A surface that mixes aromatic rings and aliphatic side chains with serines and acidic groups poses a chemical problem: a binder has to cover the greasy parts without leaving polar groups stranded away from water. The site considered here is such a surface, formed by strands, loops and helical residues of the ribosomal silencing factor RsfS from Chloroflexota. All the structures and binding effects described here are computed, and none has been measured.

Target sequence: MILQPPEIARLVTEIASDKQAIDVVVLDVHASCSFADYFVVCSGDSERQLNAIWDSILDALKEQGVLPLHKEGPAGSGWLLADFGAVVVHIFAPAEREYYQLEQLWKDAVPVLRIQ

Starting design, a 64-residue minibinder: MSRIEQIKQEIEEFEEEIEATEEELKREEEAGNEEAAEELAGILVKLKKFLRLAKTTLRALEAQ

Modelled complex:
Amino acid sequence: MILQPPEIARLVTEIASDKQAIDVVVLDVHASCSFADYFVVCSGDSERQLNAIWDSILDALKEQGVLPLHKEGPAGSGWLLADFGAVVVHIFAPAEREYYQLEQLWKDAVPVLRIQ
Amino acid sequence: MSRIEQIKQEIEEFEEEIEATEEELKREEEAGNEEAAEELAGILVKLKKFLRLAKTTLRALEAQ
């Protein structure tokens, strides 16, 4: 079973939304980023919720045979990252999302999906 | 230019920007400019994460 990058991004979005993640956005970054095609960006209100979103995404993708190449944390930093190669998942606390502004860094990035 | 060559070039650019930013951070810290230093530290966190992502993708591509 092989999920393609858009299917991975969509599944991540669904899982994050099911876990009550805030402002879930899929950004198409292929035009300006050499190492990924999509970023999925979302937020959670507490360290516990950040971990819950992250763990649910990792578990669901593992069930589909998709494992991360790389992960970065901890939730206490306010920025969890799971690198699935063509799809990179960013889970932020609200302050850190505003501070790092990844959505504005790639001005050529195209939001292709947003769930409030 | 191949994807591997593009990623290698991007890695080099990240490394150069990180070095320049670290030097600027050091100057702002020595000058006591706490707000500027904090902003530069955040830029460094971001650049270093992207560098690691690029290196991870390069490693994966070179392994196949």

The binder meets the site with two helices. Each variant makes substitutions in the working design, the best binder so far, and is compared with it.

Problem: What happens when the binder's Ala54, in helix 2, is changed to Tyr?

Solution: The variant is predicted to bind far more weakly and is set aside. Ala54 rests against the target's Phe35, whereas the tyrosine variant has no reliable placement on the target. A spot occupied by a methyl group probably lacks room for a ring.

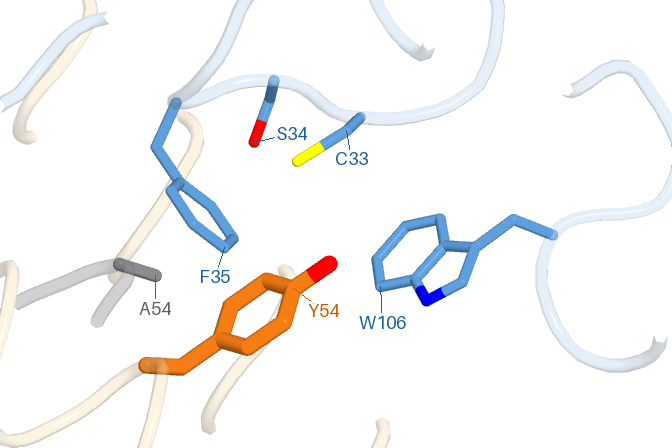
Ala54 to Tyr beside the target's Ser34, Phe35 and Trp106, with the old side chain gray, the new one orange and target residues blue. These views use one predicted model apiece and draw its polar contacts as dashes; the discussion ignores those that don't recur across predictions.

Problem: How does the design respond to Lys49 to Val, also in helix 2?

Solution: The modelled interaction gets much weaker, so lysine stays. Lys49 forms a salt bridge with the target's Glu72 and lies against its Trp79. Short, uncharged valine cannot make that bridge, which may be why no dependable binding arrangement emerges.

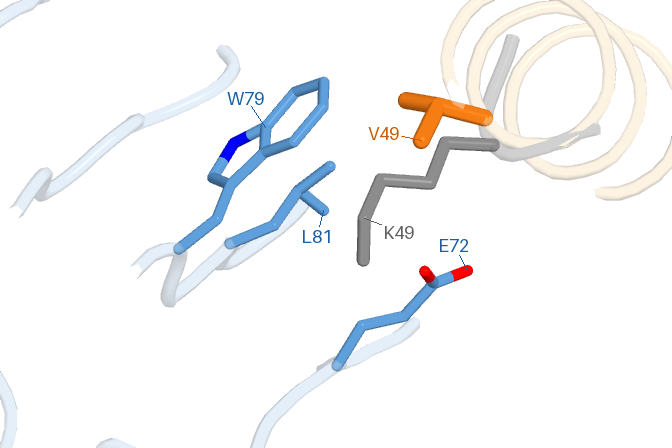
Lys49 to Val, overlaid on the earlier design's pose, with the target's Glu72, Trp79 and Leu81.

Problem: What about Lys49 to Leu?

Solution: This too is predicted to diminish binding greatly and is dropped. The complex again cannot be modelled with confidence. Leucine has more hydrocarbon than valine to offer the target's Trp79, but still no charge for Glu72, which suggests that a greasy side chain is insufficient here.

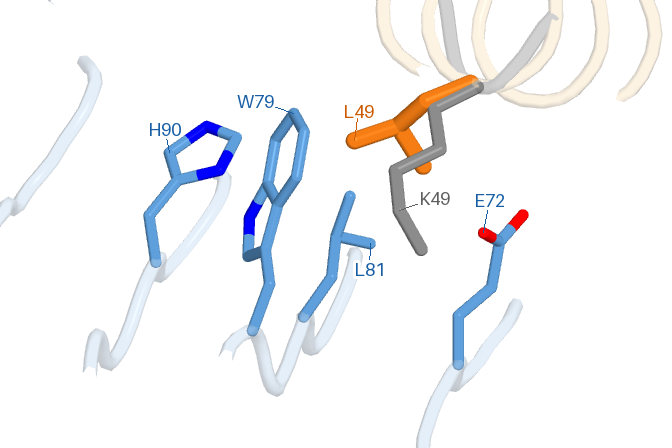
Lys49 to Leu, superimposed on the earlier design's pose, near the target's Glu72, Trp79, Leu81 and His90.

Problem: What does Lys46 to Ala do, about a turn earlier in helix 2?

Solution: It is predicted to boost binding, and the variant becomes the working design. Lys46 hydrogen-bonds to the backbone of the target's Tyr100 and touches Tyr100 and Leu102. Alanine gives these up and meets Trp79 instead. Elsewhere, the binder's Phe14 reaches the target's Trp106 and its Thr56 reaches His70, while its Phe50 loses Leu105. A nonpolar residue may suit these hydrophobic surroundings better than a charged one.

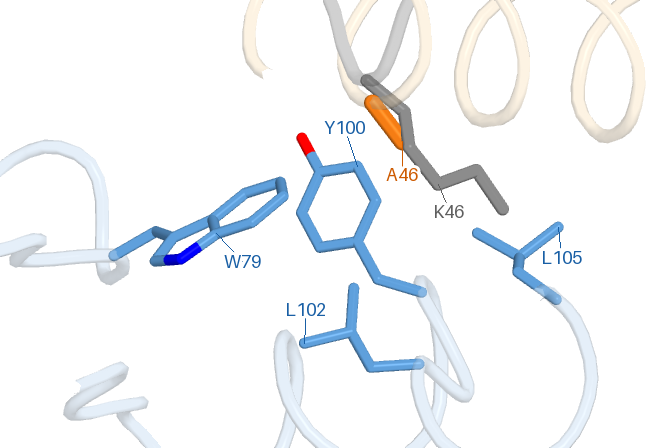
Lys46 to Ala among the target's Trp79, Tyr100, Leu102 and Leu105.

Problem: What follows from Ile7 to Lys, in helix 1?

Solution: The variant is far inferior by the score, and Ile7 remains. Isoleucine sits against Ser34 in a target loop, but with lysine the binder finds no convincing position. Its flexible, charged chain may be a poor replacement for that compact packing.

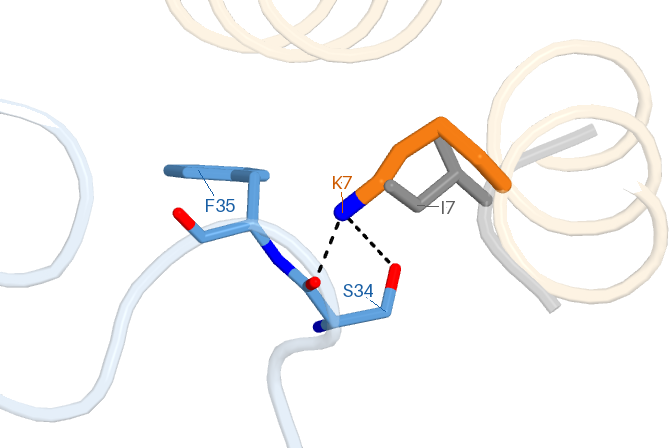
Ile7 to Lys next to the target's Ser34 and Phe35.

Problem: How do Ala46 to Glu and Leu53 to Ile fare together in helix 2?

Solution: The pair is predicted to bind much more weakly and is discarded. Ala46 touches the target's Trp79, and Leu53 nestles among its Phe35, Leu81, Asp83 and Val88. The variant yields no trustworthy pose. The new charge, the altered branching or both could be responsible.

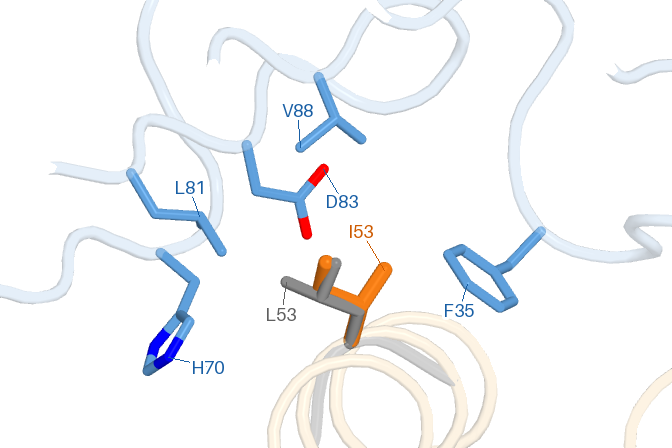
Leu53 to Ile, laid over the earlier design's pose, with the target's Phe35, His70, Leu81, Asp83 and Val88.

Problem: What is the effect of Ala46 to Ile?

Solution: Predicted binding is about the same, so alanine is retained. Isoleucine keeps the contact with the target's Trp79 and adds Tyr100, but the binder's Phe14 loses Trp106 and its Thr56 loses His70. These shifts may offset each other. The position seems to accept a larger nonpolar group.

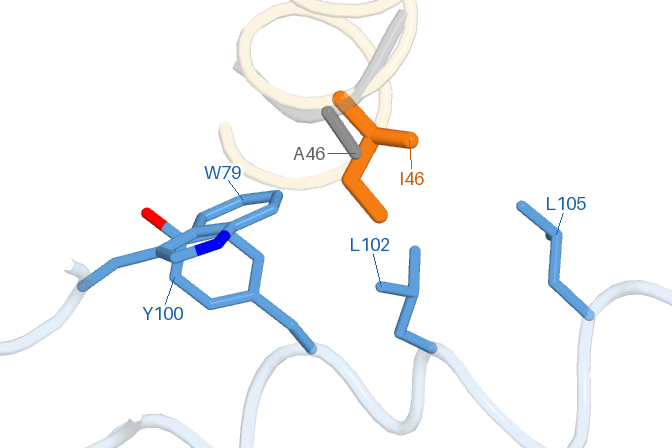
Ala46 to Ile with the target's Trp79, Tyr100, Leu102 and Leu105.

Problem: What comes of combining Ile43 to Lys with Thr56 to Val, both in helix 2?

Solution: The modelled interaction gets stronger, and both substitutions enter the working design. Ile43 has no consistent target contact, and Lys43 only grazes the target's Leu105. Val56 lies against Leu69 and His70, as threonine does, with a methyl in place of the hydroxyl. The binder's Phe50 also gains the target's His90, and its Leu53 gains His70. A greasier residue beside Leu69 could help, but neither substitution can be credited separately.

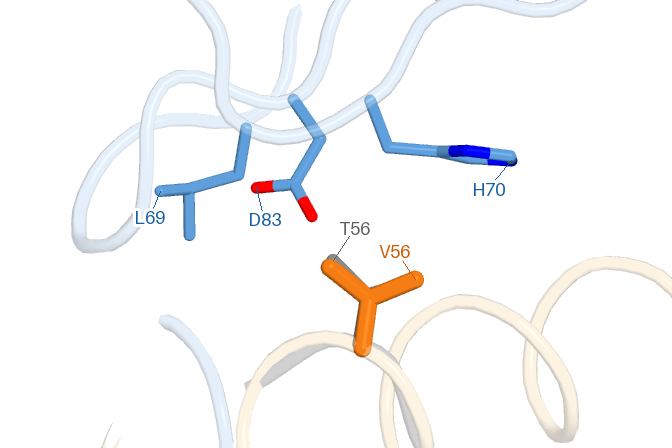
Thr56 to Val beside the target's Leu69, His70 and Asp83.

Problem: What does Leu53 to Pro do to the design?

Solution: It is predicted to diminish binding sharply, and leucine stays. Proline retains the target's Phe35, Leu81, Asp83 and Val88 but loses His70. Contacts shift farther away too: the binder's Glu10 and Phe14 leave Phe35, while its Ile7 meets that ring. Proline lacks a backbone NH, so distortion of helix 2 is a likelier cause than the local loss.

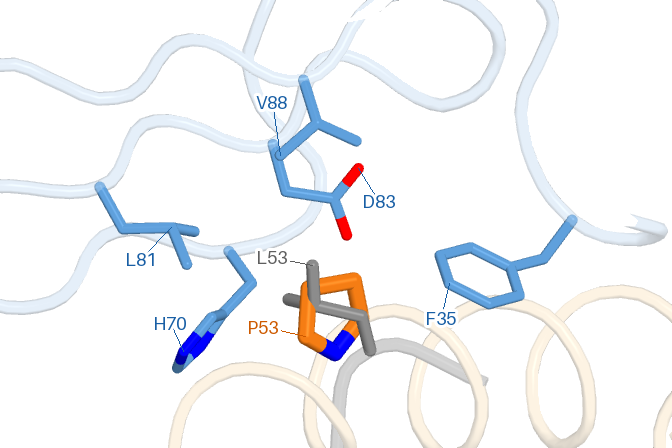
Leu53 to Pro among the target's Phe35, His70, Leu81, Asp83 and Val88.

Problem: How does Phe50 to Val, in helix 2, compare?

Solution: The variant is predicted to bind more weakly and is not kept. Phe50 touches the target's Phe35, Phe39, His90, Leu102 and Trp106. Of these, valine reaches only Phe35 and Trp106, and the binder's Leu53 also loses His70. The smaller side chain probably leaves this largely aromatic pocket underfilled.

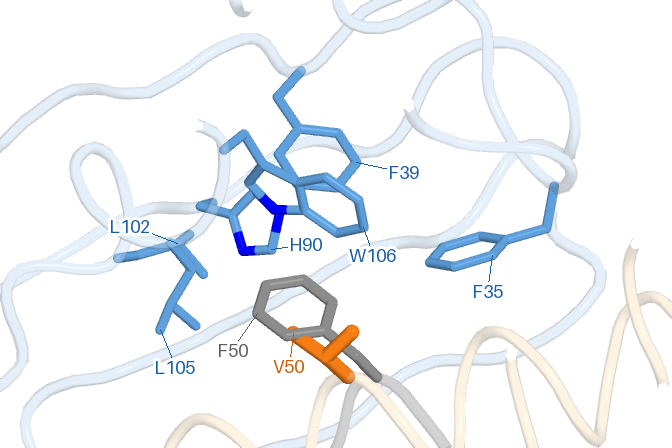
Phe50 to Val with the target's Phe35, Phe39, His90, Leu102 and Trp106.

Problem: What happens with Leu53 to Tyr?

Solution: The modelled interaction gets far weaker, leaving the working design unchanged. Leucine fits between the target's Phe35 and the strand residues His70, Leu81, Asp83 and Val88. The tyrosine variant cannot be placed reliably, perhaps because its long, rigid ring overcrowds that space.

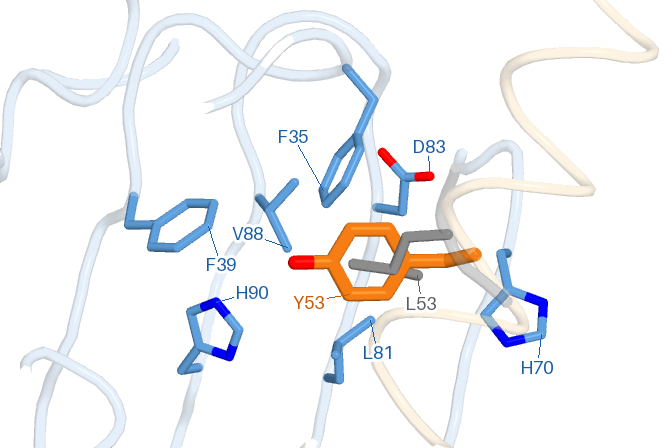
Leu53 to Tyr near the target's Phe35, His70, Leu81, Asp83 and Val88.

Problem: And what of Lys49 to Tyr?

Solution: It is inferior by the score, so Lys49 is kept. Tyrosine lies against the target's Glu72, Trp79 and Leu81, but the salt bridge is gone. As with valine and leucine, the missing positive charge is a plausible cause, and broader packing does not appear to repay it.

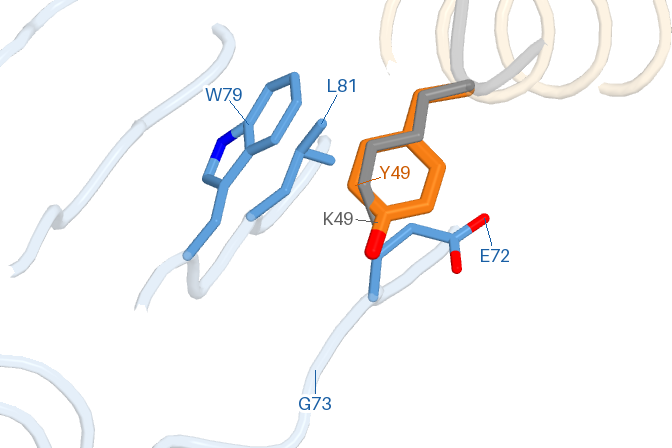
Lys49 to Tyr alongside the target's Glu72, Trp79 and Leu81.

Problem: What does Glu10 to Tyr, in helix 1, bring about?

Solution: The variant is predicted to bind far more weakly and is rejected. Glu10 hydrogen-bonds to both the side chain and backbone of the target's Ser34, and touches Ser34 and Phe35. Tyrosine keeps the packing, adds Trp106 and bonds to the backbone of Ser32, but forfeits the Ser34 hydrogen bonds. Those bonds may matter more than the added surface.

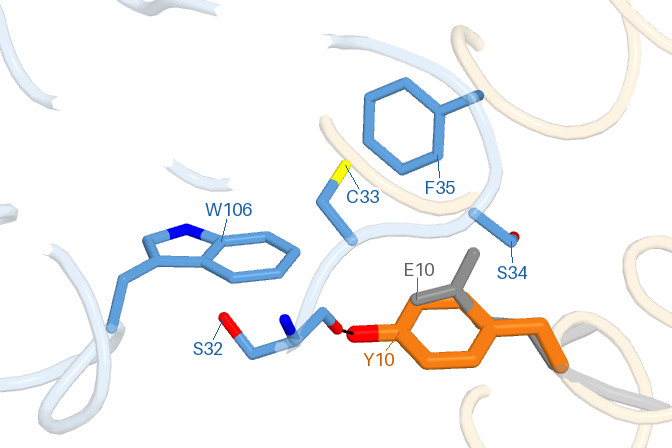
Glu10 to Tyr by the target's Ser32, Ser34, Phe35 and Trp106.

Problem: What if Glu10 to Tyr is accompanied by Ala41 to Trp, in helix 2?

Solution: This pair is also far inferior by the score, and neither substitution is adopted. Tyr10 again trades the hydrogen bonds with the target's Ser34 for one with Ser32. Trp41, like alanine, merely brushes the target's Tyr99, so its bulk seems to offer little compensation.

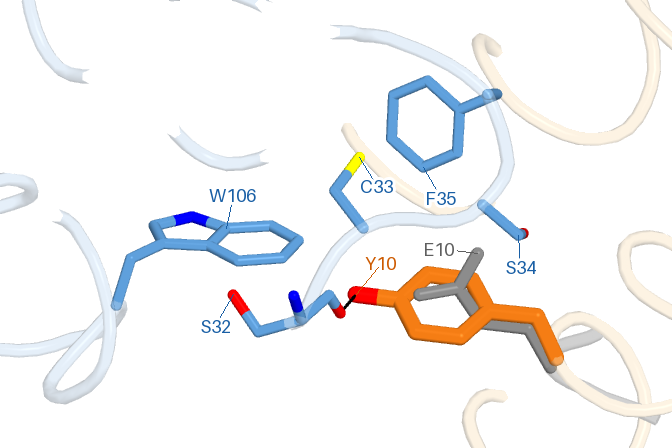
Glu10 to Tyr in the paired variant, with the target's Ser32, Ser34, Phe35 and Trp106.

Problem: How does the binder fare with Glu10 to Met plus Phe50 to Trp?

Solution: The combination is predicted to diminish binding and is left behind. Met10 touches only the target's Phe35, with no hydrogen bonds to Ser34. Trp50 gains the target's Trp79 and Leu105 but loses Phe35. The backbone hydrogen bond to the target's Tyr99 also moves from the binder's Glu38 to its Glu39. Losing the Ser34 bonds fits the tyrosine result, though tryptophan's own effect cannot be separated out.

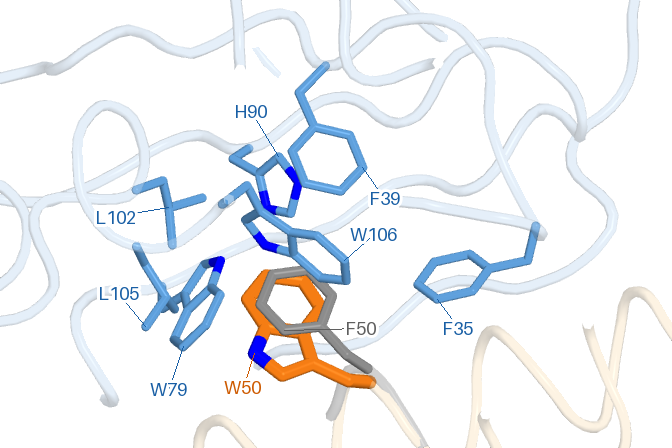
Phe50 to Trp amid the target's Phe35, Phe39, Trp79, His90, Leu102, Leu105 and Trp106.

Problem: What is the result of Glu10 to Gln?

Solution: The variant is predicted to bind more tightly and becomes the working design. Glutamine preserves the hydrogen bonds with the target's Ser34 and adds one to the backbone of Ser32, although it no longer touches Phe35. Unlike a carboxylate, its amide can donate as well as accept hydrogen bonds. Tyrosine also reaches Ser32, so the advantage probably lies in doing so while holding Ser34.

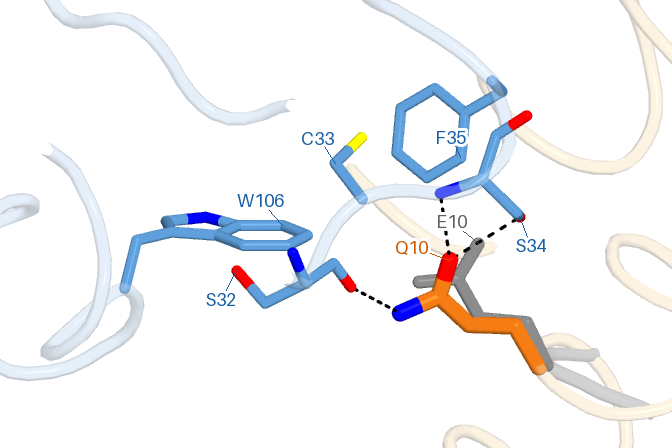
Glu10 to Gln beside the target's Ser32, Ser34 and Phe35.

Problem: What does Lys49 to Pro do?

Solution: The modelled interaction gets weaker, and lysine stays. Proline touches the target's Trp79 but cannot pair with Glu72, and it may strain the helix. The binder's Ala46 also shifts from Trp79 to Tyr100, and its Gln10 loses packing against Ser34. Every replacement for Lys49 removes the salt bridge, though the contacts do not explain why proline and tyrosine cost less than valine and leucine.

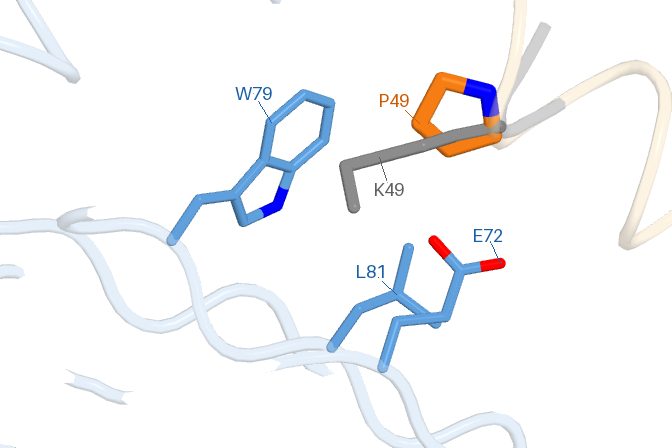
Lys49 to Pro with the target's Glu72, Trp79 and Leu81.

Problem: How does Leu53 to Val turn out?

Solution: Predicted binding is essentially unchanged, and the working design keeps leucine. Valine holds the target's Phe35 and Leu81 while losing His70, Asp83 and Val88. The binder's Lys49 gains packing against Glu72 and Leu81, which may compensate. A smaller aliphatic residue thus seems tolerable here.

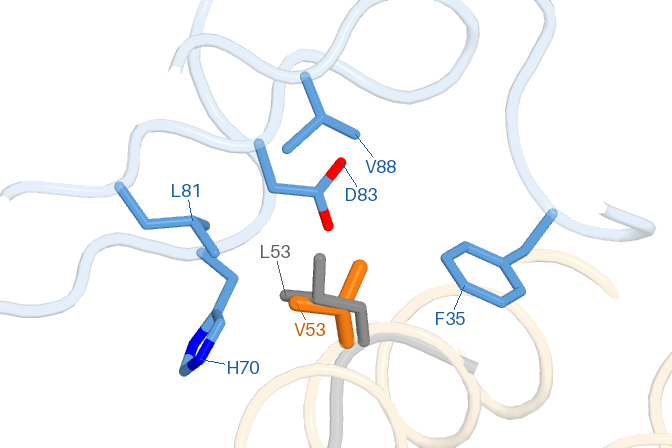
Leu53 to Val among the target's Phe35, His70, Leu81, Asp83 and Val88.

The best design overall carries Glu10 to Gln, Ile43 to Lys, Lys46 to Ala and Thr56 to Val. It is predicted to bind far more tightly than the starting design, and its interface is modelled with confidence.

Final design: MSRIEQIKQQIEEFEEEIEATEEELKREEEAGNEEAAEELAGKLVALKKFLRLAKVTLRALEAQ

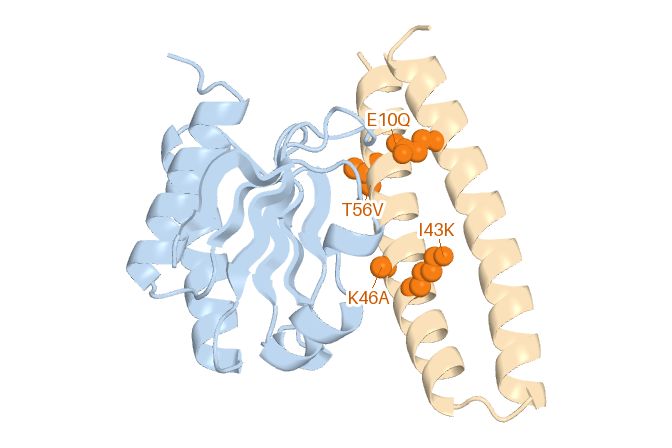
The final complex, with the target pale blue, the binder pale orange and the side chains that differ from the start as orange spheres.

For this target, the predictions favor a nonpolar center with well-matched polar groups around it. On the binder, that center is Phe50 in the target's aromatic pocket, an aliphatic Leu or Val at 53, and a small Ala54 against the target's Phe35. Ala or Ile suits position 46 beside the target's Trp79. Val56 is compatible with the target's Leu69 and His70, though its benefit is seen only together with Lys43.

Around that center, the predictions favor the binder's Lys49 paired with the target's Glu72, which the binder's Arg52 also engages. Along the target's Ser32 to Ser34 loop, they favor Ile at binder position 7 and the amide of Gln10. They disfavor tyrosine at 10, 53 or 54, lysine at 7, shrinking Phe50 to valine, removing the charge at 49, and proline at 49 or 53.